# Mutating a nanobody against a bacterial beta flower protein

The target is a bacterial 4-fold beta flower domain-containing protein.

Target sequence: MEPIFDRNGRTLGWLRDEVILDTNNRNRAFIRDESVYTYQGQYLGRFNKGFFRDRHGNSVAFIQGASGGPITPIPEIPPIPPIPPISPIPPIPQIPPIPPISSLGWSTLSWEQFLVP

Starting nanobody, numbered sequentially along the chain: EVKLVESGGGLVQPGGSLRLSCAASGGISSEYVDGWYRQTPGKQRDLVADISGRGRTFYGDSVKGRFTISRDNTKNTVYLQMNSLKPEDTAVYYCARIVFEEVGGAYDPTRYWGQGTQVTVSS

Folding the sequences together gives this model.
Amino acid sequence: MEPIFDRNGRTLGWLRDEVILDTNNRNRAFIRDESVYTYQGQYLGRFNKGFFRDRHGNSVAFIQGASGGPITPIPEIPPIPPIPPISPIPPIPQIPPIPPISSLGWSTLSWEQFLVP
Amino acid sequence: EVKLVESGGGLVQPGGSLRLSCAASGGISSEYVDGWYRQTPGKQRDLVADISGRGRTFYGDSVKGRFTISRDNTKNTVYLQMNSLKPEDTAVYYCARIVFEEVGGAYDPTRYWGQGTQVTVSS
Repeated sequence: MEPIFDRNGRTLGWLRDEVILDTNNRNRAFIRDESVYTYQGQYLGRFNKGFFRDRHGNSVAFIQGASGGPITPIPEIPPIPPIPPISPIPPIPQIPPIPPISSLGWSTLSWEQFLVP
Repeated sequence: EVKLVESGGGLVQPGGSLRLSCAASGGISSEYVDGWYRQTPGKQRDLVADISGRGRTFYGDSVKGRFTISRDNTKNTVYLQMNSLKPEDTAVYYCARIVFEEVGGAYDPTRYWGQGTQVTVSS
């Protein structure tokens, strides 16, 4: 599992097999074709080059090795995650909008707001 | 199901302070995030601050260091302490709660809004 970090380098959750888990192993979202969706198939934003991006192309969060976005902090050493159960099969998502132009800036959204359509 | 009532808005001079309160009622089922947003006419609602169920906070850049979000779980109330207020802080302030509920093994969000409270910073 890959830890997901906020702009301050704090752990937000985990990326496993294109599923986004929170720190309590709850399944919050999934990735399909570089787009991020809720488990109801509603579009949230983008994931590409290790950055999660809002609908304006600004970054909300990152994984290690991210490029093409804002300067990332040195992240914390993430906690040891509990072993998560197998995630539910994602639904067929809505057709995504045209991707925004990627920016080099941080989003004004918190992670929790990014996870809400 | 979730009802939110804001209070504490009003008129204040630059450099002054206000404390906003948001009393929540209705179903707390699993995980939630409380937040304060603000809106000026003709603009979208902007996040001011939020606080997760575990106490993790986030602040917008324009308020960081001046505003503090906190929660009293015994009163089911979230607060926004606003210090060093500036005219550009003038807005309608909205409380919001995002509730995450488990559906088919996934946690799906629902966002609830309060009615808003006016904050005016003027001489």

Every structure and binding effect described here is a computer prediction, not a measurement.

## 1. F58T and Y107W

The first mutant combines F58T in CDR2 with Y107W in CDR3 and ranks worse than the starting design. Originally, Phe58 rests against target Leu109 and Ser110, while Tyr107 lies against target Arg26, hydrogen-bonds to it and pairs backbones with target Asn27. The mutant cannot be placed reliably, so its contacts are unknown.

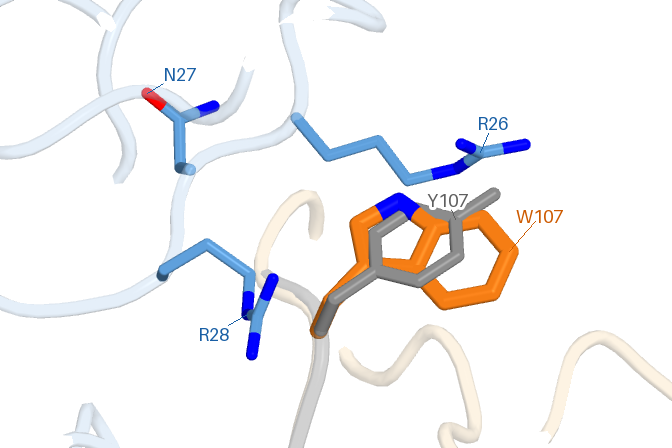
Y107W, with the old side chain in gray, the new one in orange and target Arg26, Asn27 and Arg28 in blue. The close-ups each come from a single predicted structure, whose polar contacts are dashed; the text follows the consensus of the predictions, so the two can differ.

## 2. V33K and A106W

Predicted affinity decreases sharply with V33K in CDR1 and A106W in CDR3. In the starting design, Val33 sits against target Glu112 and Ala106 against target Tyr39. No dependable complex emerges for the mutant; either larger side chain might crowd its site.

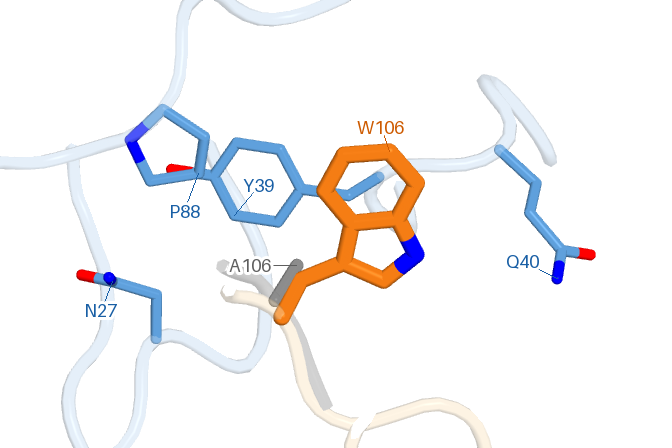
A106W beside target Asn27, Tyr39, Gln40 and Pro88.

## 3. R56N

R56N in CDR2 is predicted to be roughly neutral. Arg56 hydrogen-bonds to the backbone of target Thr11, whereas the shorter asparagine only grazes target Arg10. That bond appears dispensable here, but the mutation offers no advantage and is not kept.

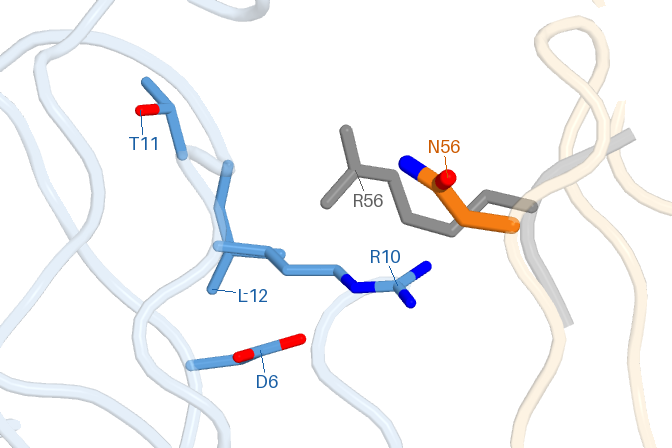
R56N near target Asp6, Arg10, Thr11 and Leu12.

## 4. A106G and R111K

The modelled interface improves with A106G and R111K, both in CDR3. Ala106 lay against target Tyr39; glycine merely brushes that residue and target Asn27 and Pro88. Lys111 gives up the arginine's contact with target Val116 and lightly touches target Gln113.

Although both sites lose direct packing, binder Pro109 gains a contact with target Pro117. The smaller residues may let the loop settle differently, though their contributions cannot be separated. This mutant becomes the running best.

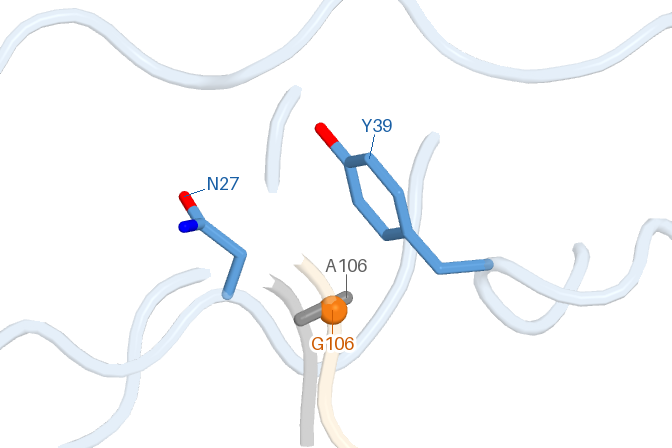
A106G beside target Asn27 and Tyr39.

## 5. G105F

Adding G105F in CDR3 is predicted to be deleterious. The new ring reaches target Pro88, but the backbone hydrogen bond from Gly105 to target Asn27 disappears, as does the contact between binder Pro109 and target Pro117. Glycine may permit a loop shape that suits phenylalanine less well.

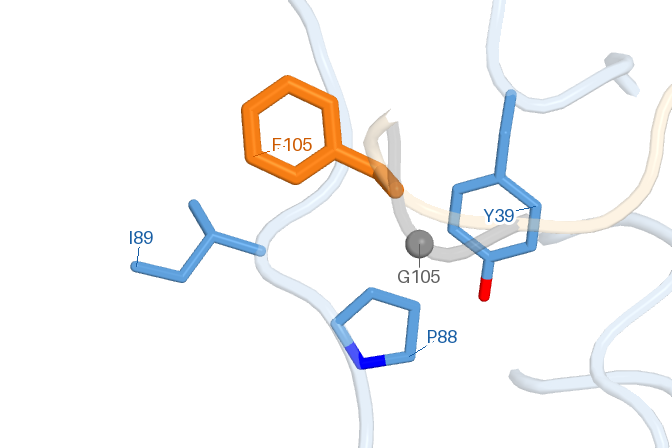
G105F with target Tyr39, Pro88 and Ile89.

## 6. F58Y and Y107F

Together, F58Y and Y107F rank far worse than the running best. Tyr58 preserves the packing against target Leu109 and Ser110. Phe107 keeps its contact with target Arg26 and its backbone bond to target Asn27, and also meets target Arg28, but without a hydroxyl it loses the hydrogen bond to Arg26. That loss or the added hydroxyl at binder position 58 could matter, but neither clearly explains so large a drop.

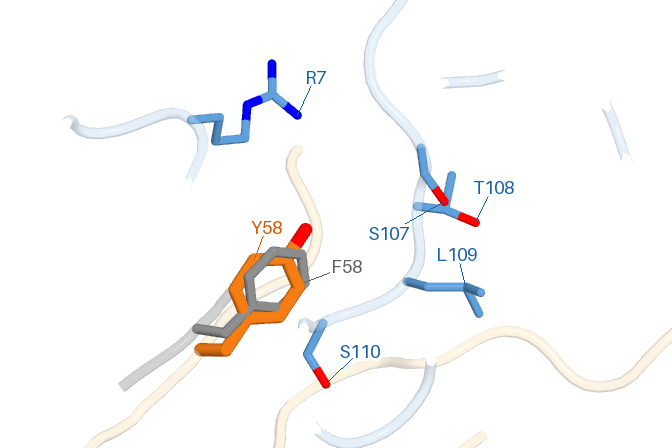
F58Y near target Arg7, Leu109 and Ser110.

## 7. V33I and G106S

With V33I and G106S, the modelled interface deteriorates severely. Both mutations add bulk, one where Val33 meets target Glu112 and the other where Gly106 skims target Asn27, Tyr39 and Pro88. Crowding is plausible, but the mutant's placement is too uncertain to show it.

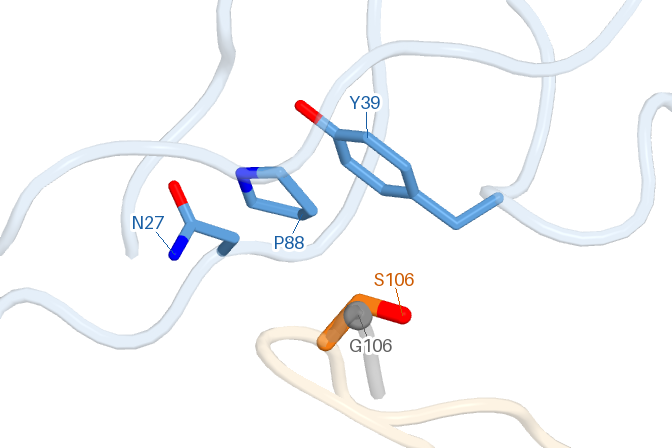
G106S among target Asn27, Tyr39 and Pro88.

## 8. E31Y and P109I

Pairing E31Y in CDR1 with P109I in CDR3 greatly decreases predicted affinity. In the running best, Glu31 forms a salt bridge with target Arg26, and Pro109 nestles against target Val116 and Pro117. The mutant has no trustworthy binding geometry, which could reflect the missing charge, the loss of proline's backbone restraint, or both.

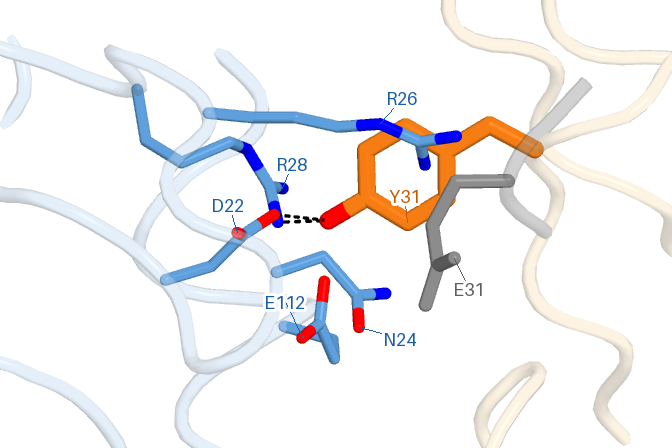
E31Y near target Asp22, Asn24, Arg26 and Arg28.

## 9. R56E and P109F

The combination of R56E and P109F is predicted to be strongly deleterious. Arg56 had bonded to the backbone of target Thr11 and leaned on target Leu12, while Pro109 met target Val116 and Pro117. With no reliable model of the new complex, the charge reversal cannot be disentangled from the proline replacement.

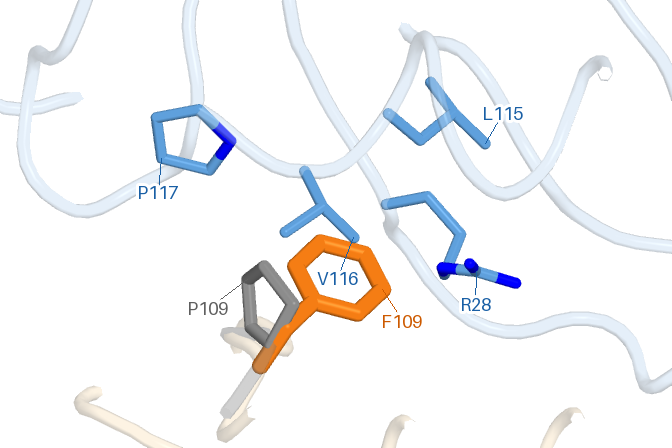
P109F with target Arg28, Leu115, Val116 and Pro117.

## 10. E31T and G106V

A mutant carrying E31T and G106V ranks far worse. Threonine cannot reproduce the salt bridge from Glu31 to target Arg26, and valine adds a branched side chain where Gly106 passed close to target Asn27, Tyr39 and Pro88. Its contacts cannot be predicted with confidence. Alongside mutant 7, this hints that binder position 106 should stay small, though neither mutant isolates it.

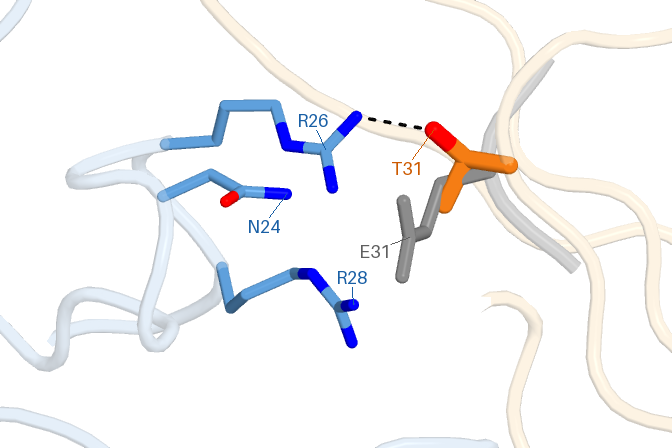
E31T beside target Asn24, Arg26 and Arg28.

## 11. V33Y

V33Y alone causes a large decrease in predicted affinity. Tyrosine retains valine's packing against target Glu112 and adds a hydrogen bond to it, while binder Asp108 gains a bond to the backbone of target Tyr39. These gains do not explain the outcome; the large ring may carry a cost in fit that outweighs them.

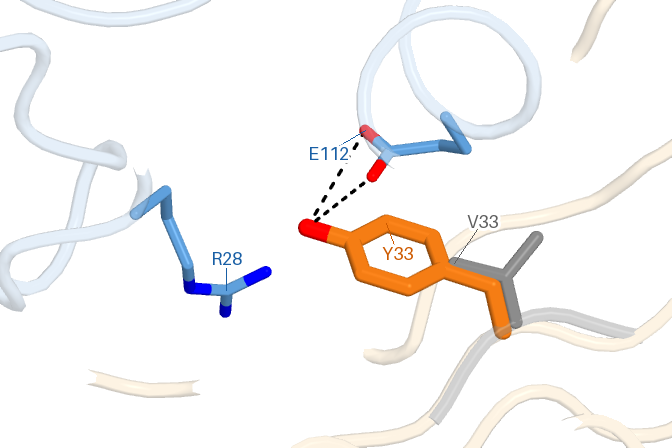
V33Y next to target Arg28 and Glu112.

## 12. R56K

The modelled interface deteriorates markedly with R56K. Lysine keeps the positive charge but loses arginine's bond to target Thr11, making only glancing contact with target Asp6, Arg10 and Leu12. Asparagine lost the same bond in the starting design without penalty, so that loss alone is an unconvincing explanation.

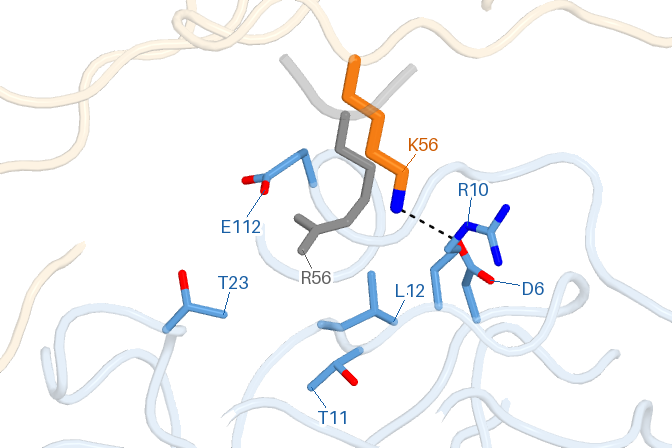
R56K near target Asp6, Arg10, Thr11 and Leu12.

## 13. E31I and D108S

Predicted affinity increases when E31I is combined with D108S in CDR3. Ile31 trades the salt bridge to target Arg26 for packing against target Arg26 and Arg28, and Ser108 lies against target Gln40 as the aspartate did. Elsewhere, binder Phe100 gains contact with target Leu115, while binder Tyr107 loses its hydrogen bond to Arg26.

Arginine offers a hydrocarbon stem and a flat face as well as a charge, which may be why isoleucine fits here. Neither mutation can be credited alone, and both enter the running best.

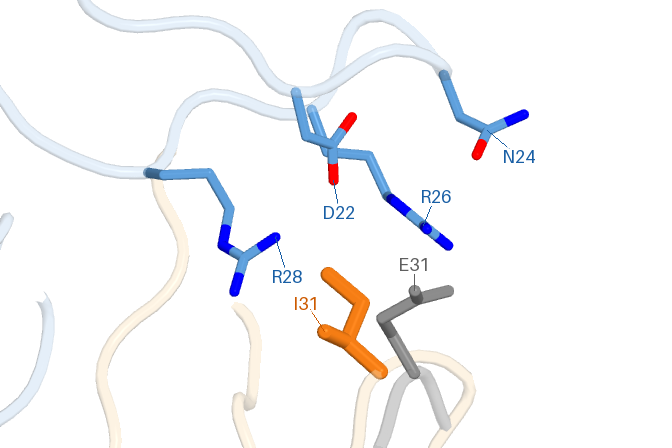
E31I with target Asp22, Asn24, Arg26 and Arg28.

## 14. D50H and P109I

D50H in CDR2, together with P109I, ranks far worse than the new running best. Asp50 had hydrogen-bonded to target Ser110, and Pro109 had rested on target Val116 and Pro117. The mutant finds no convincing position on the target. Each replacement of Pro109 has fared this way, suggesting that it matters, but always alongside another mutation.

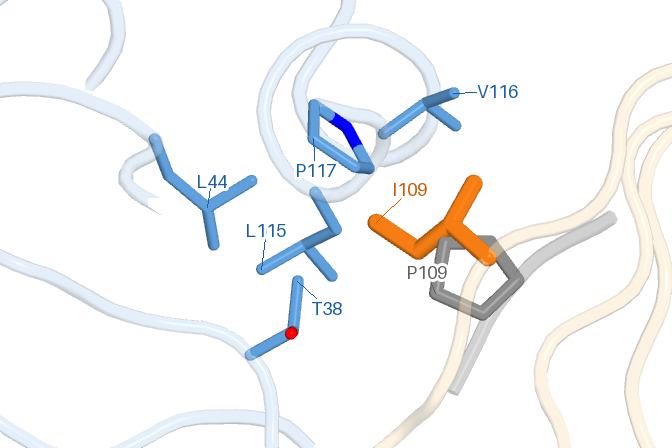
P109I laid onto the earlier design's pose, near target Thr38, Val116 and Pro117.

## 15. V33I

On its own, V33I is predicted to be highly deleterious. Isoleucine meets target Glu112 just as valine does, so the contacts reveal no cause. Taken with V33Y, the result suggests little room for anything larger than valine. It also means that G106S need not have caused the decline of mutant 7.

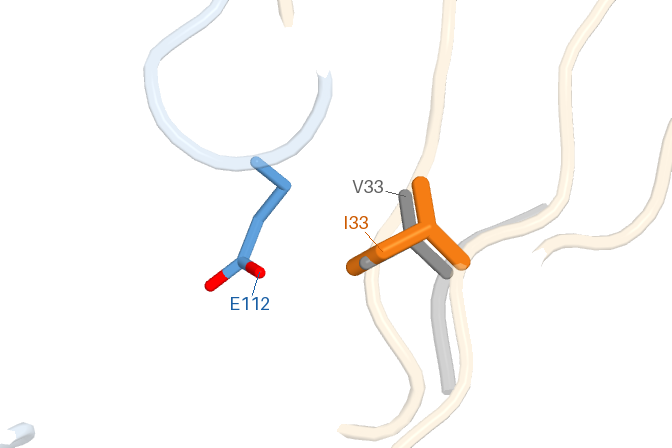
V33I beside target Glu112.

## 16. F58L and F100W

Predicted affinity decreases steeply with F58L and the CDR3 mutation F100W. Trp100 keeps phenylalanine's contacts with target Arg28 and Leu115 and extends to target Glu112 and Val116. Leu58 holds on to target Ser110 but loses target Leu109, and binder Leu47 no longer meets Ser110. The thinner packing there or the bulk of tryptophan could be responsible.

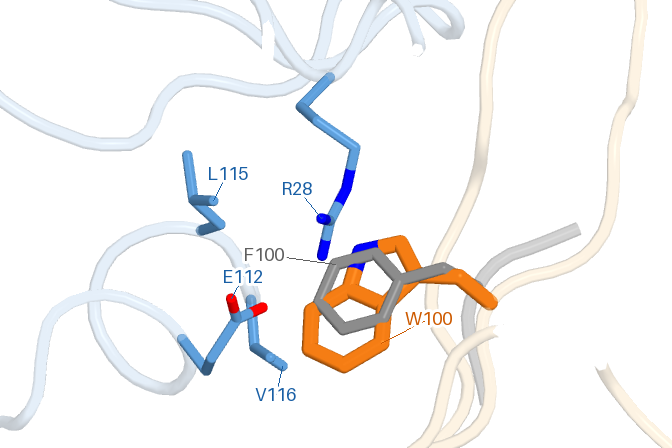
F100W among target Arg28, Glu112, Leu115 and Val116.

## 17. G104E

G104E in CDR3 is predicted to be beneficial. Gly104 only brushed target Tyr39 and Pro88, and glutamate scarcely reaches Tyr39. The gains lie elsewhere in the loop: Val103 now rests on target Tyr39, Ser108 hydrogen-bonds to target Gln40, and Pro109 meets target Thr38. Replacing a flexible glycine may favor a loop shape that positions its neighbors better. The mutation joins the running best.

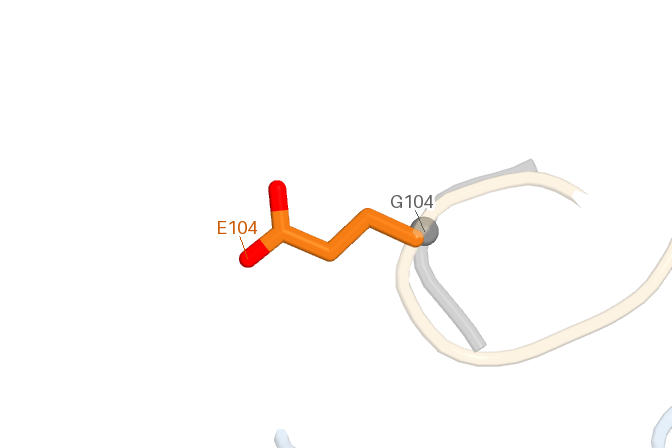
G104E, with no target residue close enough to be drawn.

## 18. F100R

F100R makes the modelled interface deteriorate drastically. Phe100 lay against target Arg28 and Leu115, whereas the mutant yields no credible complex. A positive charge is probably ill suited to a site bordered by another arginine and a hydrophobic leucine.

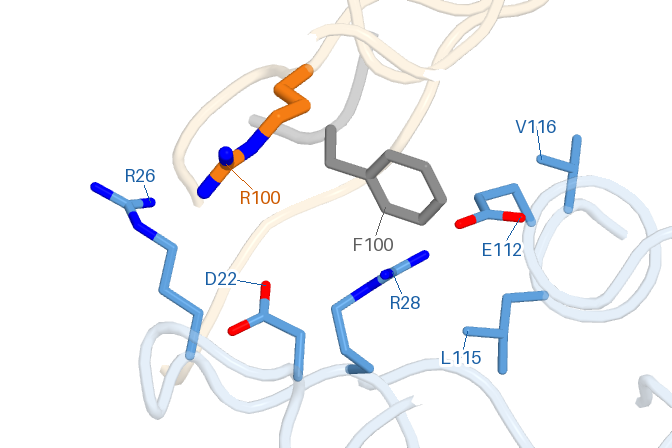
F100R near target Arg26, Arg28, Glu112 and Leu115.

## 19. G105N

The G105N mutant ranks worse than the running best. Asparagine preserves the backbone bond to target Asn27, adds packing against target Tyr39 and Pro88, and hydrogen-bonds to the backbone of target Ile89. The contacts do not account for the decline. Since phenylalanine also ranked worse, glycine's backbone freedom may be what counts here.

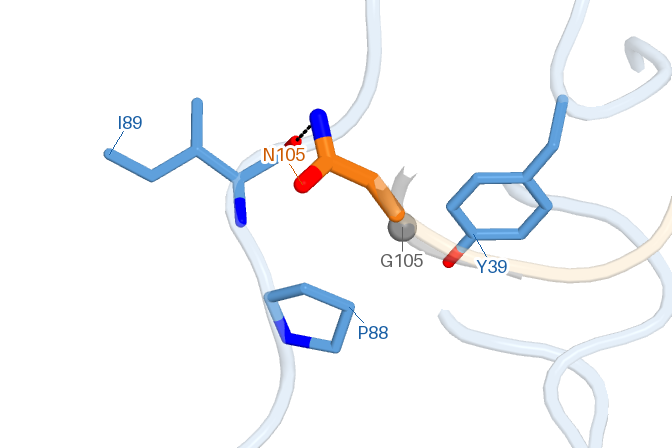
G105N with target Tyr39, Pro88 and Ile89.

## What this target wants from a binder

The best design overall is mutant 17, which carries E31I, G104E, A106G, D108S and R111K. It ranks far better than the start, and its interface is predicted with confidence.

Final sequence: EVKLVESGGGLVQPGGSLRLSCAASGGISSIYVDGWYRQTPGKQRDLVADISGRGRTFYGDSVKGRFTISRDNTKNTVYLQMNSLKPEDTAVYYCARIVFEEVEGGYSPTKYWGQGTQVTVSS

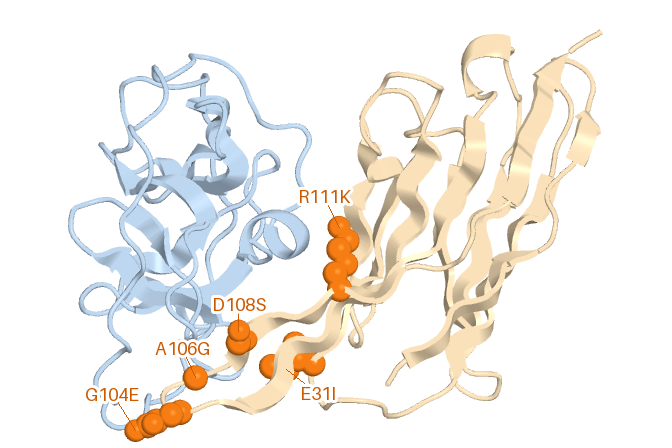
The final complex, with the target in pale blue, the binder in pale orange and the side chains that differ from the start as orange spheres.

The predictions favor nonpolar and aromatic packing around target Arg26 and Arg28, supplied by binder Ile31, Phe100 and Tyr107, with Phe100 also reaching target Leu115. Binder Ile98, Pro109 and Lys111 cover target Val116, and a compact Val33 suits the site at target Glu112. Around target Ser110, the favored arrangement keeps the binder's aromatic Phe58, hydrogen-bonding Asp50 and framework Leu47. Further support comes from binder Tyr37 against target Gln113, a hydrogen bond from binder Arg54 to target Asn24, and a salt bridge from binder Asp61 to target Arg7.

In CDR3, the predictions favor glutamate at 104, glycines at 105 and 106, and a small polar serine at 108, in a loop that follows target Asn27, Tyr39 and Gln40. Of the retained mutations, only G104E is shown to help on its own.

They disfavor enlarging binder Val33, replacing Gly105, and placing arginine at 100 or lysine at 56. Replacing binder Phe58 or Pro109 also looks risky, though that evidence comes only from paired mutations. Extra contacts and conservative substitutions are no assurance of higher predicted affinity, so each mutation is best judged by its effect on the whole modelled interface.